Design review of a nanobody against a DUF1905 domain-containing protein

A tryptophan on a loop is the most distinctive residue of this site on the target, a DUF1905 domain-containing protein from Actinomycetes. Small and acidic residues precede it in the loop, and neighboring strands offer a mix of hydrophobic and hydroxyl side chains.

Target sequence: MTHDASARSVDDEDDFEEFTFRARLQSDSDNAGAWTVVVWPGSYELLGSRMPVKVAGTVDDMPVSTSVLPFGDGAHMLPLRADVRRRLAARGTHLGDEVAVRLHRR

Starting nanobody: EVQLVESGGGLVQPGRSLTLSCAASGFTLSFYGMGWYRQAPGKQRELVAAIADDVINYADSVKGRFTISRDNAKNSIYLQMNSLRPEDTALYYCARSSLSSSIRVDVWGQGTQVTVSS

In silico complex, binder last:
């Protein structure tokens, strides 16, 4: 999947770029419940970085604010707080289901 | 070489507090998910608390009593254990989660024993 690299501008408005993607909820099968994450393919190119990047936004309209961490293969991953996971599950969204992700740098 | 070294375990009375420390070497701790796990005799190892950046998860049995924290300058994580109960008796492990291609623990410490007994 190819993401358009954000066009960098000298204006402060580059800091408001919003990224959107759909991703499946994943978890660690060896340590059930330790981590639920979504993987952001192509994010190294979109963000211009292989390092942790601070982001804020939503997962299925639930607010998130953390860092995306390097995942490899040109991607980052976004870890999800337990309250977000519980609310997704309460709505019937479980491991393997897709969620809509909206993120911006913070 | 990658290492995790736990310390701070011991014998304590019920209702008391204890702080566990885990010093990481050979990698930058803040790039990974980190956690505390525990294993009581005859039981499976279970998650206690986990931290990835500022995302923190706790097992239900320890919520409100235990606090995980991280000090990036010391490349260390901690577990503050308050209101200890006999059922908290276990070998406590520090662990690093691989967040690359496979989301699983890929480095374990040797563990530090916590015994809560009258």
């Amino acid at each position: 999947m190819t993401h358009d690299a954000s066009a960098r501008s000298v204006d402060d408005e580059d800091d408001f770029e919003e990224f959107t993607f759909r991703a499946r909820l994943q978890s660690d099968s060896d340590n059930a419940g330790a981590w639920t994450v979504v993987v952001w393919p192509g994010s190294y190119e979109l963000l211009g970085s292989r390092m942790p990047v601070k982001v804020a936004g939503t997962v299925d309209d639930m607010p998130v604010s953390t860092s995306v961490l390097p995942f490899g293969d040109g991607a980052h991953m976004l870890p999800l707080r337990a309250d977000v996971r519980r609310r997704l599950a309460a709505r019937g969204t479980h491991l393997g289901d897709e969620v809509a992700v909206r993120l911006h740098r913070r | 070489e990658v290492q995790l070294v736990e310390s701070g375990g011991g014998l304590v009375q019920p209702g008391r507090s204890l702080t566990l420390s885990c010093a990481a070497s050979g990698f930058t701790l803040s790039f990974y998910g980190m956690g505390w796990y525990r294993q009581a005799p005859g039981k499976q190892r279970e998650l206690v608390a986990a931290i990835a950046d500022d995302v923190i998860n706790y097992a239900d049995s320890v919520k409100g009593r235990f606090t995980i924290s991280r000090d990036n300058a010391k490349n260390s994580i901690y577990l503050q254990m308050n209101s200890l109960r006999p059922e908290d008796t276990a070998l406590y492990y520090c662990a690093r989660s691989s967040l690359s291609s496979s989301i699983r623990v890929d480095v374990w410490g040797q563990g530090t024993q916590v015994t809560v007994s009258s």

Residues are numbered sequentially along each chain, not by an antibody scheme. All structures and outcomes here come from computation, and no affinity has been measured.

At the start, the binder's A50, A52, S97 and I103 surround that tryptophan, W35. CDR2 also reaches the target strand carrying T66 and S67, while the framework touches the target loop at N31 and A34. Each round alters the parent sequence, meaning the best design so far.

Round 1 makes the change D54→G in CDR2, where the aspartate hydrogen-bonds to the target's T66 and forms a salt bridge with R106. Predicted binding is weaker, and D54 stays. Glycine makes no steady contact, and the binder's V55 loses touch with T66. Removing the carboxylate probably costs a polar anchor, and glycine may also loosen the loop.

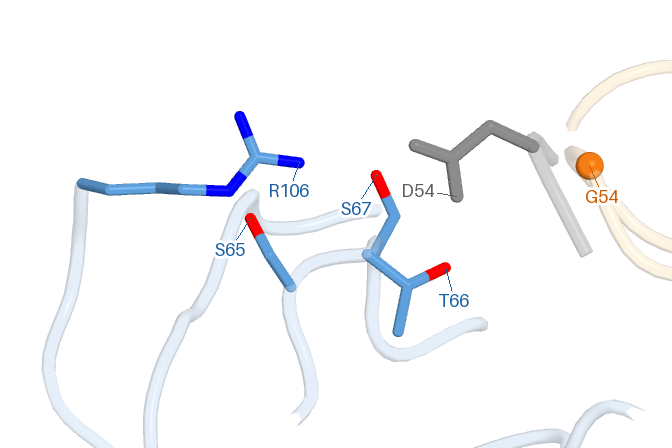
D54→G near target S65, T66, S67 and R106, with the old side chain gray, the new one orange and target residues blue. In every panel, a dashed line is a polar contact in that particular model; the text counts only contacts that most of the models share.

Round 2 tries F31→P in CDR1, replacing a ring that rests against the target's M51 and P52. The change is predicted to stabilize the complex and enters the parent sequence. Proline only grazes M51, but the binder shifts: its L47 meets W35, its D53 meets P52, and its A52 leaves W35 and P79 for L69. The gain may come from this repositioning or from a stiffer CDR1, since proline itself adds little contact.

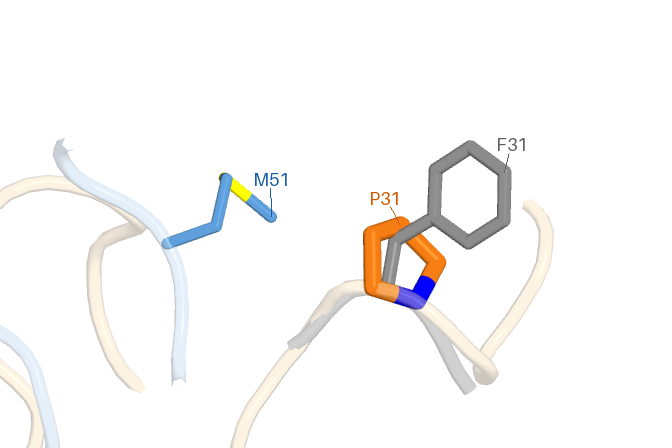
F31→P beside target M51, with the old binder laid onto the new pose.

Round 3 tests D54→Y. In the shifted pose, the binder's aspartate hydrogen-bonds to the target's S67 and still pairs with R106. Predicted binding is far weaker, so the change is dropped. The variant cannot be placed on the target with confidence, which leaves no contacts to interpret. Lost charge and added bulk are both plausible causes.

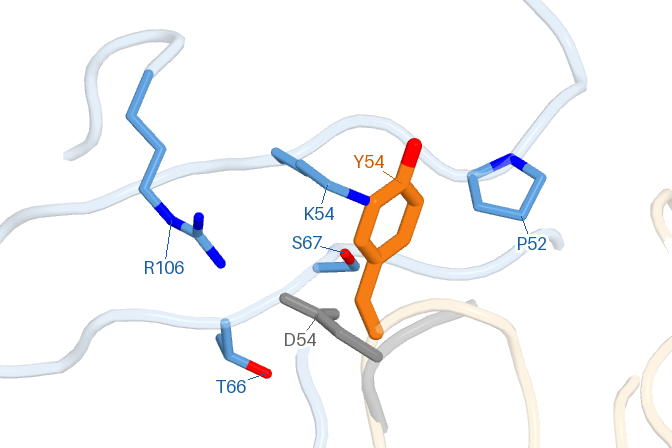
D54→Y laid onto the earlier design's pose, near target P52, K54, T66, S67 and R106.

In round 4, D53→Y replaces the neighboring CDR2 aspartate, which touches the target's P52, hydrogen-bonds to S67 and forms a salt bridge with K54. Predicted binding is stronger, and Y53 is carried forward. The tyrosine lies against the target's P52, L69 and P70, a nonpolar patch that likely suits an aromatic ring. The pose moves again, bringing the binder's Y37 to N31 and its Q44 to the backbone of S29 and D30, while its D54 loses the salt bridge with R106.

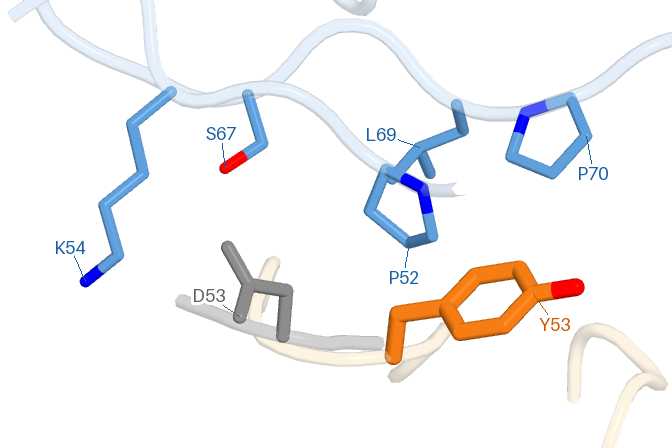
D53→Y among target P52, K54, S67, L69 and P70.

Round 5 moves to CDR3 with S101→I. The serine hydrogen-bonds to the target's D73, and its backbone bonds to that of F71. This change is predicted to destabilize the complex and is not kept. Isoleucine merely brushes both residues, and the binder's Q44 loses its bonds to S29 and D30. A branched hydrocarbon is probably a poor substitute for a hydroxyl beside an aspartate.

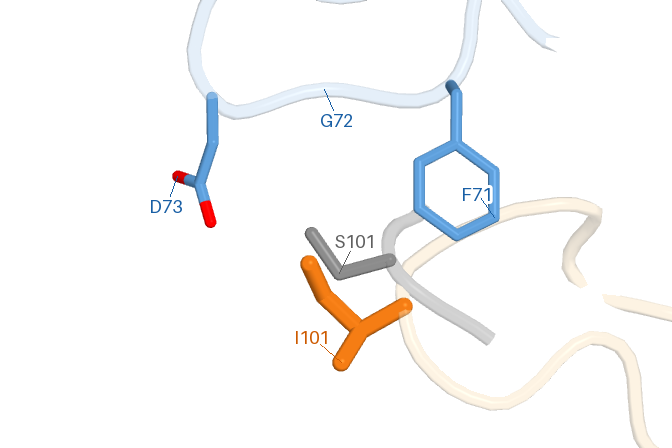
S101→I beside target F71, G72 and D73.

Round 6 combines S102→G and I103→L in CDR3. The serine has only marginal contact with the target's F71, while the isoleucine sits against S27, V37 and F71. Together they make predicted binding stronger, and both join the parent sequence. L103 now lies against the target's W35 and M77, with G102 skimming V37, F71 and M77. In CDR2, the I56 backbone gains a hydrogen bond to the target's R81, and N57 engages R81 and the A82 backbone, although the binder's S101 loses its backbone bond to F71. Glycine's flexibility may let leucine settle beside the tryptophan, but neither change can be credited separately.

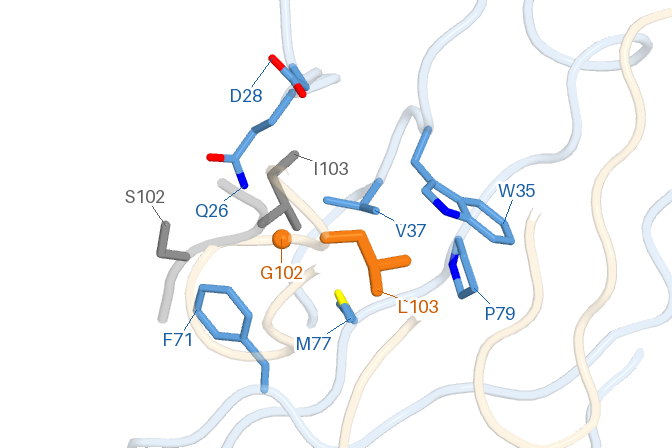
S102→G and I103→L with target Q26, D28, W35, V37, F71, M77 and P79.

Round 7 pairs I56→T with N57→K in CDR2. The isoleucine bonds through its backbone to the target's R81, and the asparagine touches W35 and R81 while bonding to the A82 backbone. The pair is predicted to destabilize the complex greatly, and neither is retained. T56 has no lasting contact. K57 stays on W35 and bonds to the backbone of G33 and A34, but comes close to the target's R85. Charge repulsion and the lost hold on R81 and A82 may both contribute.

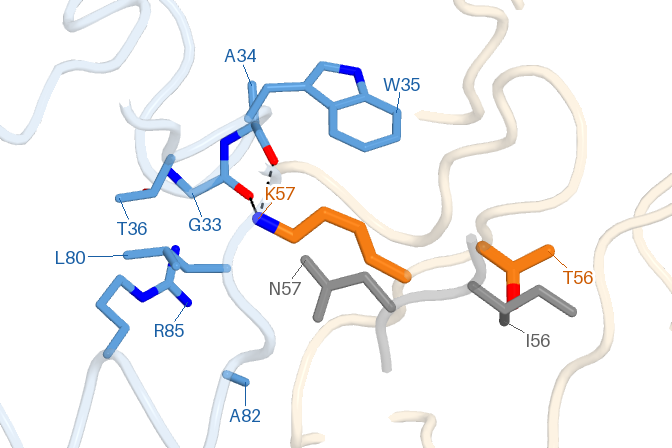
I56→T and N57→K with target G33, A34, W35, T36, L80, A82 and R85.

Round 8 brings D54→H in CDR2 and S100→I in CDR3. The aspartate hydrogen-bonds to the target's S67, and the serine scarcely reaches F71. Predicted binding is much weaker, leaving the parent sequence as it is. Histidine keeps the S67 bond and I100 remains peripheral, so local contacts explain little. Farther away, the binder's I56 loses its bond to R81 and its R104 loses a salt bridge with D28, effects that cannot be assigned to either change.

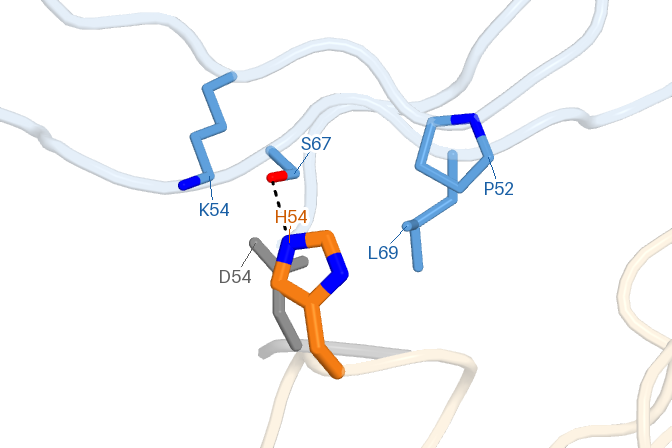
D54→H near target P52, K54, S67 and L69.

Round 9 tries G102→L, at a CDR3 glycine that lightly touches the target's V37, F71 and M77. A large destabilization is predicted, and glycine stays. The leucine reaches W35 and M77, but the binder's Q44, R45 and L47 lose contacts with the target's N31 and A32. A side chain here may crowd the space beside the binder's L103 or restrict a turn that glycine allows.

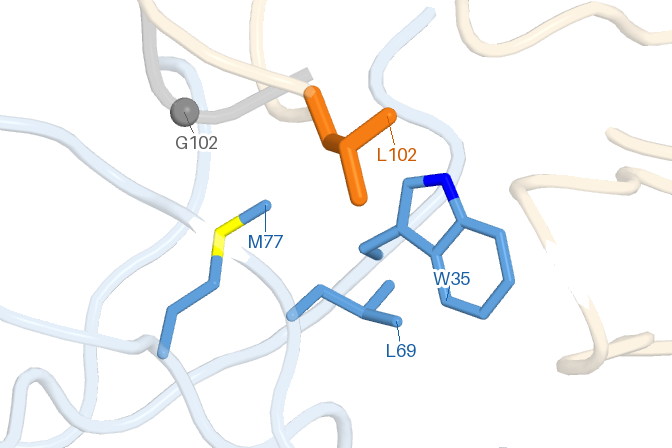
G102→L with target W35, L69 and M77, the old binder laid onto the new pose.

Round 10 joins V55→M in CDR2 with R104→K in CDR3. The valine nestles among the target's W35, S67, L69 and P79, and the arginine forms salt bridges with D28 and D30. Predicted binding is far weaker, and both are discarded. Methionine retains only W35 and P79, while lysine hardly touches D28. The binder shifts, with CDR1 meeting the target's G72 and the framework losing contacts at N31 and A32. This round alone cannot apportion the loss.

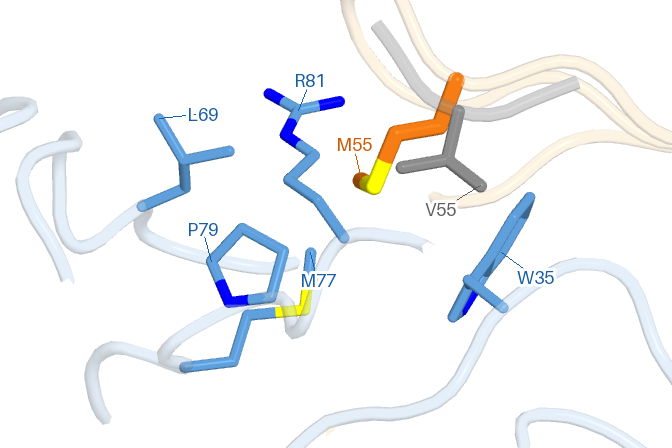
V55→M with target W35, L69, M77, P79 and R81, the old binder laid onto the new pose.

Round 11 makes the changes A52→W in CDR2 and L103→M in CDR3. The alanine just reaches the target's L69, and the leucine rests on W35 and M77. The complex is predicted to be much less stable, so neither carries forward. W52 contacts W35, L69 and M77, and M103 contacts W35 and V37, yet the binder's Y37, Q44 and R45 lose contacts with N31 and A32. Extra bulk at the center may lever the framework away from that loop.

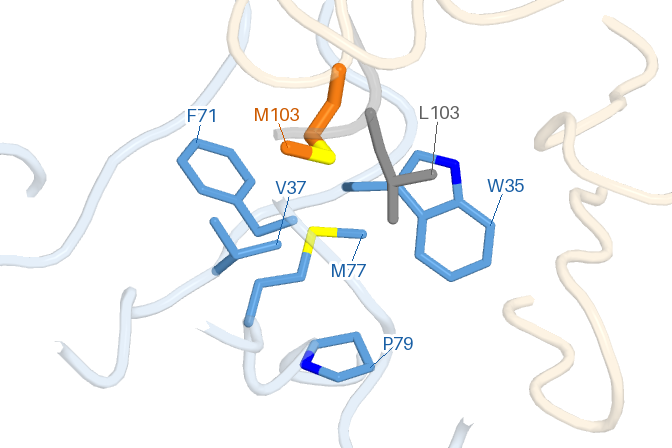
L103→M among target W35, V37, F71, M77 and P79.

Round 12 tests D54→S, replacing the binder aspartate that bonds to the target's S67. Predicted binding is much weaker, and D54 remains. Serine makes only faint contact with S67, and framework contacts with the target's N31 and A32 are lost. Glycine, tyrosine, histidine and serine all remove a negative charge, so attraction to the target's nearby K54 and R106 may matter even without a direct salt bridge. Aspartate could also help shape the CDR2 turn.

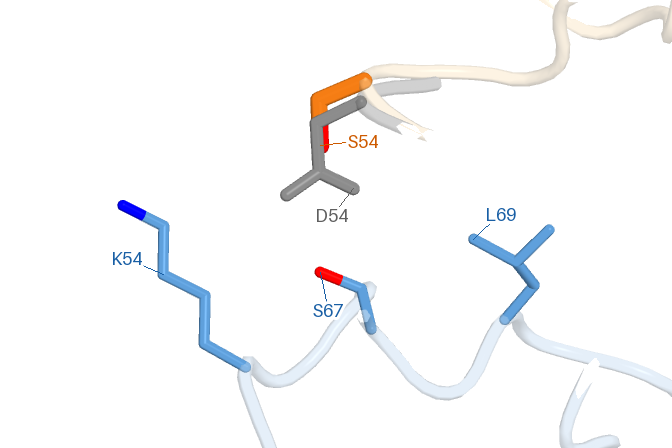
D54→S near target K54, S67 and L69.

Round 13 applies V55→M alone, at the binder valine seated among the target's W35, S67, L69 and P79. It is predicted to destabilize the complex severely and is set aside. As in round 10, methionine keeps only W35 and P79, CDR1 moves to the target's G72, and framework contacts with N31 and A32 break. This change is thus sufficient for a large predicted loss, probably because a long side chain fits poorly where compact valine sits.

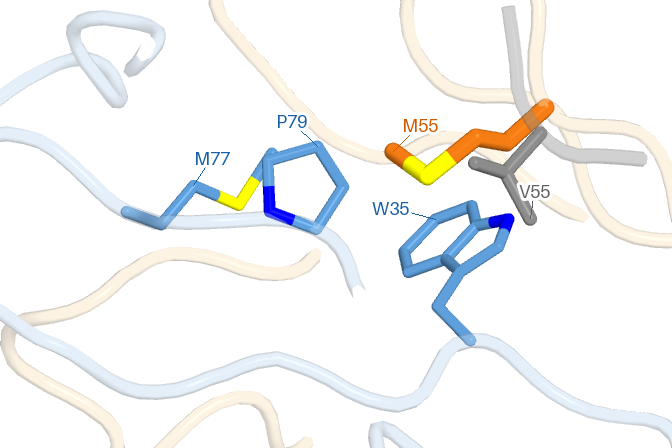
V55→M with target W35, M77 and P79, the old binder laid onto the new pose.

Round 14 couples I56→L with G102→L. The binder's isoleucine bonds through its backbone to the target's R81, and its glycine skims V37, F71 and M77. Predicted binding is weaker, and the parent sequence stands. L56 preserves the backbone bond, while L102 lies against the target's Q26, V37 and F71, a different placement from round 9. The contacts do not explain the loss, though both rounds fit a preference for glycine's backbone freedom.

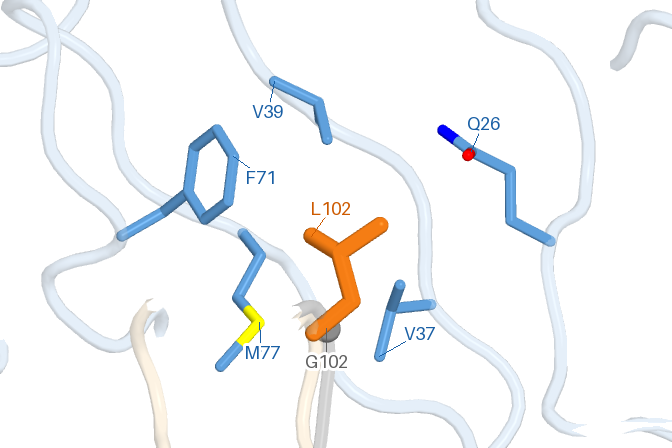
G102→L among target Q26, V37, V39, F71 and M77.

Round 15 takes R104→K by itself, replacing the CDR3 arginine that pairs with the target's D28 and D30. Predicted binding is essentially unchanged, and the parent sequence keeps arginine. Lysine still lies against D28 but forms neither salt bridge. Those bridges therefore seem dispensable, at least while a positive charge remains, which points to V55→M as the main cause of the loss in round 10.

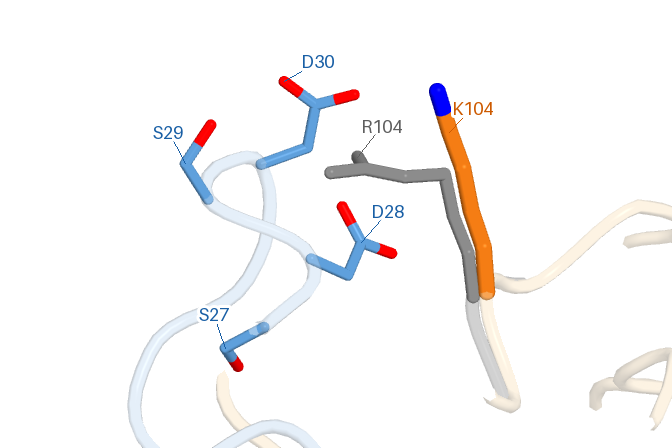
R104→K beside target S27, D28, S29 and D30.

In round 16, N57→W replaces the CDR2 asparagine that touches the target's W35 and R81 and bonds to the A82 backbone. Predicted binding is far weaker, so N57 stays. No reliable placement emerges for this variant. An indole may simply be too large for a spot where a short amide can reach the target's backbone.

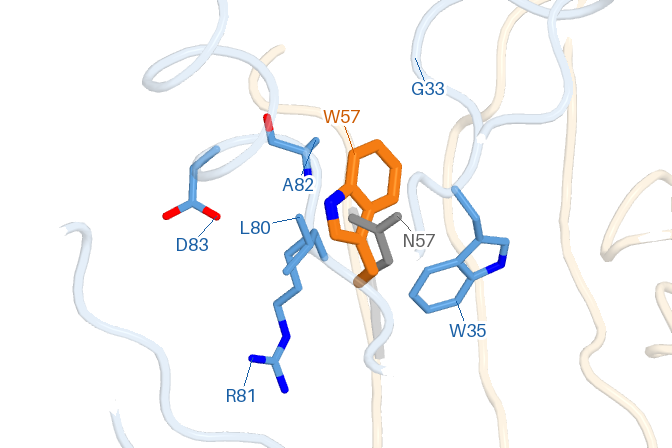
N57→W laid onto the earlier design's pose, near target G33, W35, L80, R81, A82 and D83.

Round 17 tries A50→I in CDR2, where the alanine's methyl group meets the target's W35. The change is predicted to destabilize the complex greatly and is not adopted. Isoleucine still touches W35, and the binder's L47, A52 and Y53 even gain contacts with G33, W35 and P70, respectively. The contacts offer no explanation, although crowding of the tryptophan is possible.

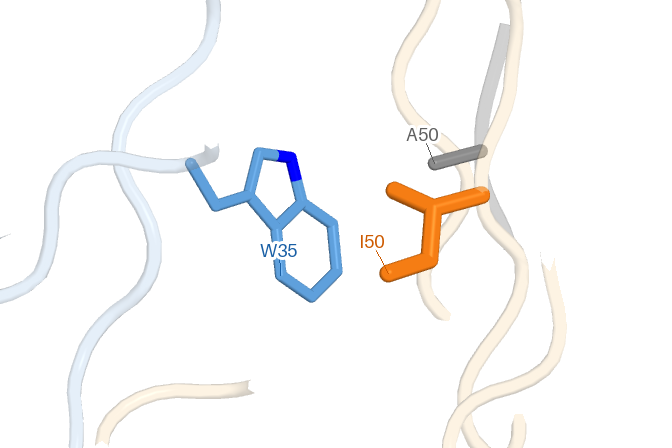
A50→I beside target W35.

The best design overall is the parent sequence from round 6, carrying F31→P, D53→Y, S102→G and I103→L. Its predicted binding is far stronger than that of the starting nanobody, and its interface is modelled with confidence.

Final nanobody: EVQLVESGGGLVQPGRSLTLSCAASGFTLSPYGMGWYRQAPGKQRELVAAIAYDVINYADSVKGRFTISRDNAKNSIYLQMNSLRPEDTALYYCARSSLSSGLRVDVWGQGTQVTVSS

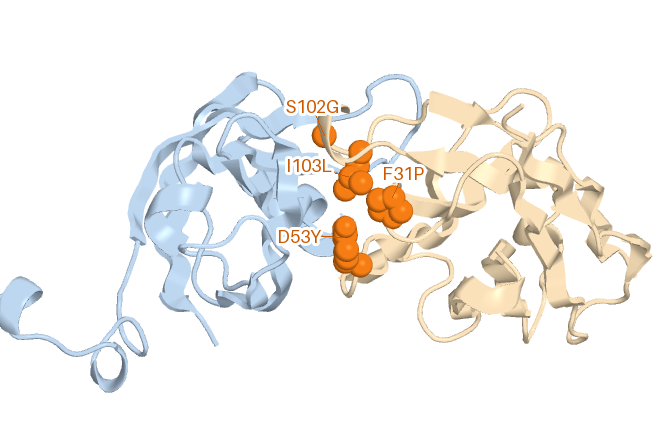
The whole final complex, with the target pale blue, the binder pale orange and the side chains that differ from the start as orange spheres.

For this target, the predictions favor a binder that surrounds W35 with modestly sized side chains: alanine at 50, compact valine at 55, a short amide at 57 that also reaches the target's R81 and A82, and leucine at 103 together with glycine at 102. Beside that core, they favor an aromatic ring at binder position 53 against the target's P52 and L69, aspartate at 54 near the target's S67, and proline at 31. Serine is preferred to isoleucine at binder position 101, while 104 accepts either arginine or lysine.

The binder's framework also carries part of the modelled interface, with Y37, Q44 through L47 and W108 holding the target loop around N31 and A32. Several of the largest predicted losses coincide with a loosening of that hold. The predictions argue against adding bulk around W35, removing the binder's negative charge at 54 and, less certainly, placing a positive charge near the target's R85. A larger side chain can gain local contacts here and still leave predicted binding weaker, so each change is best judged by its effect on the whole interface.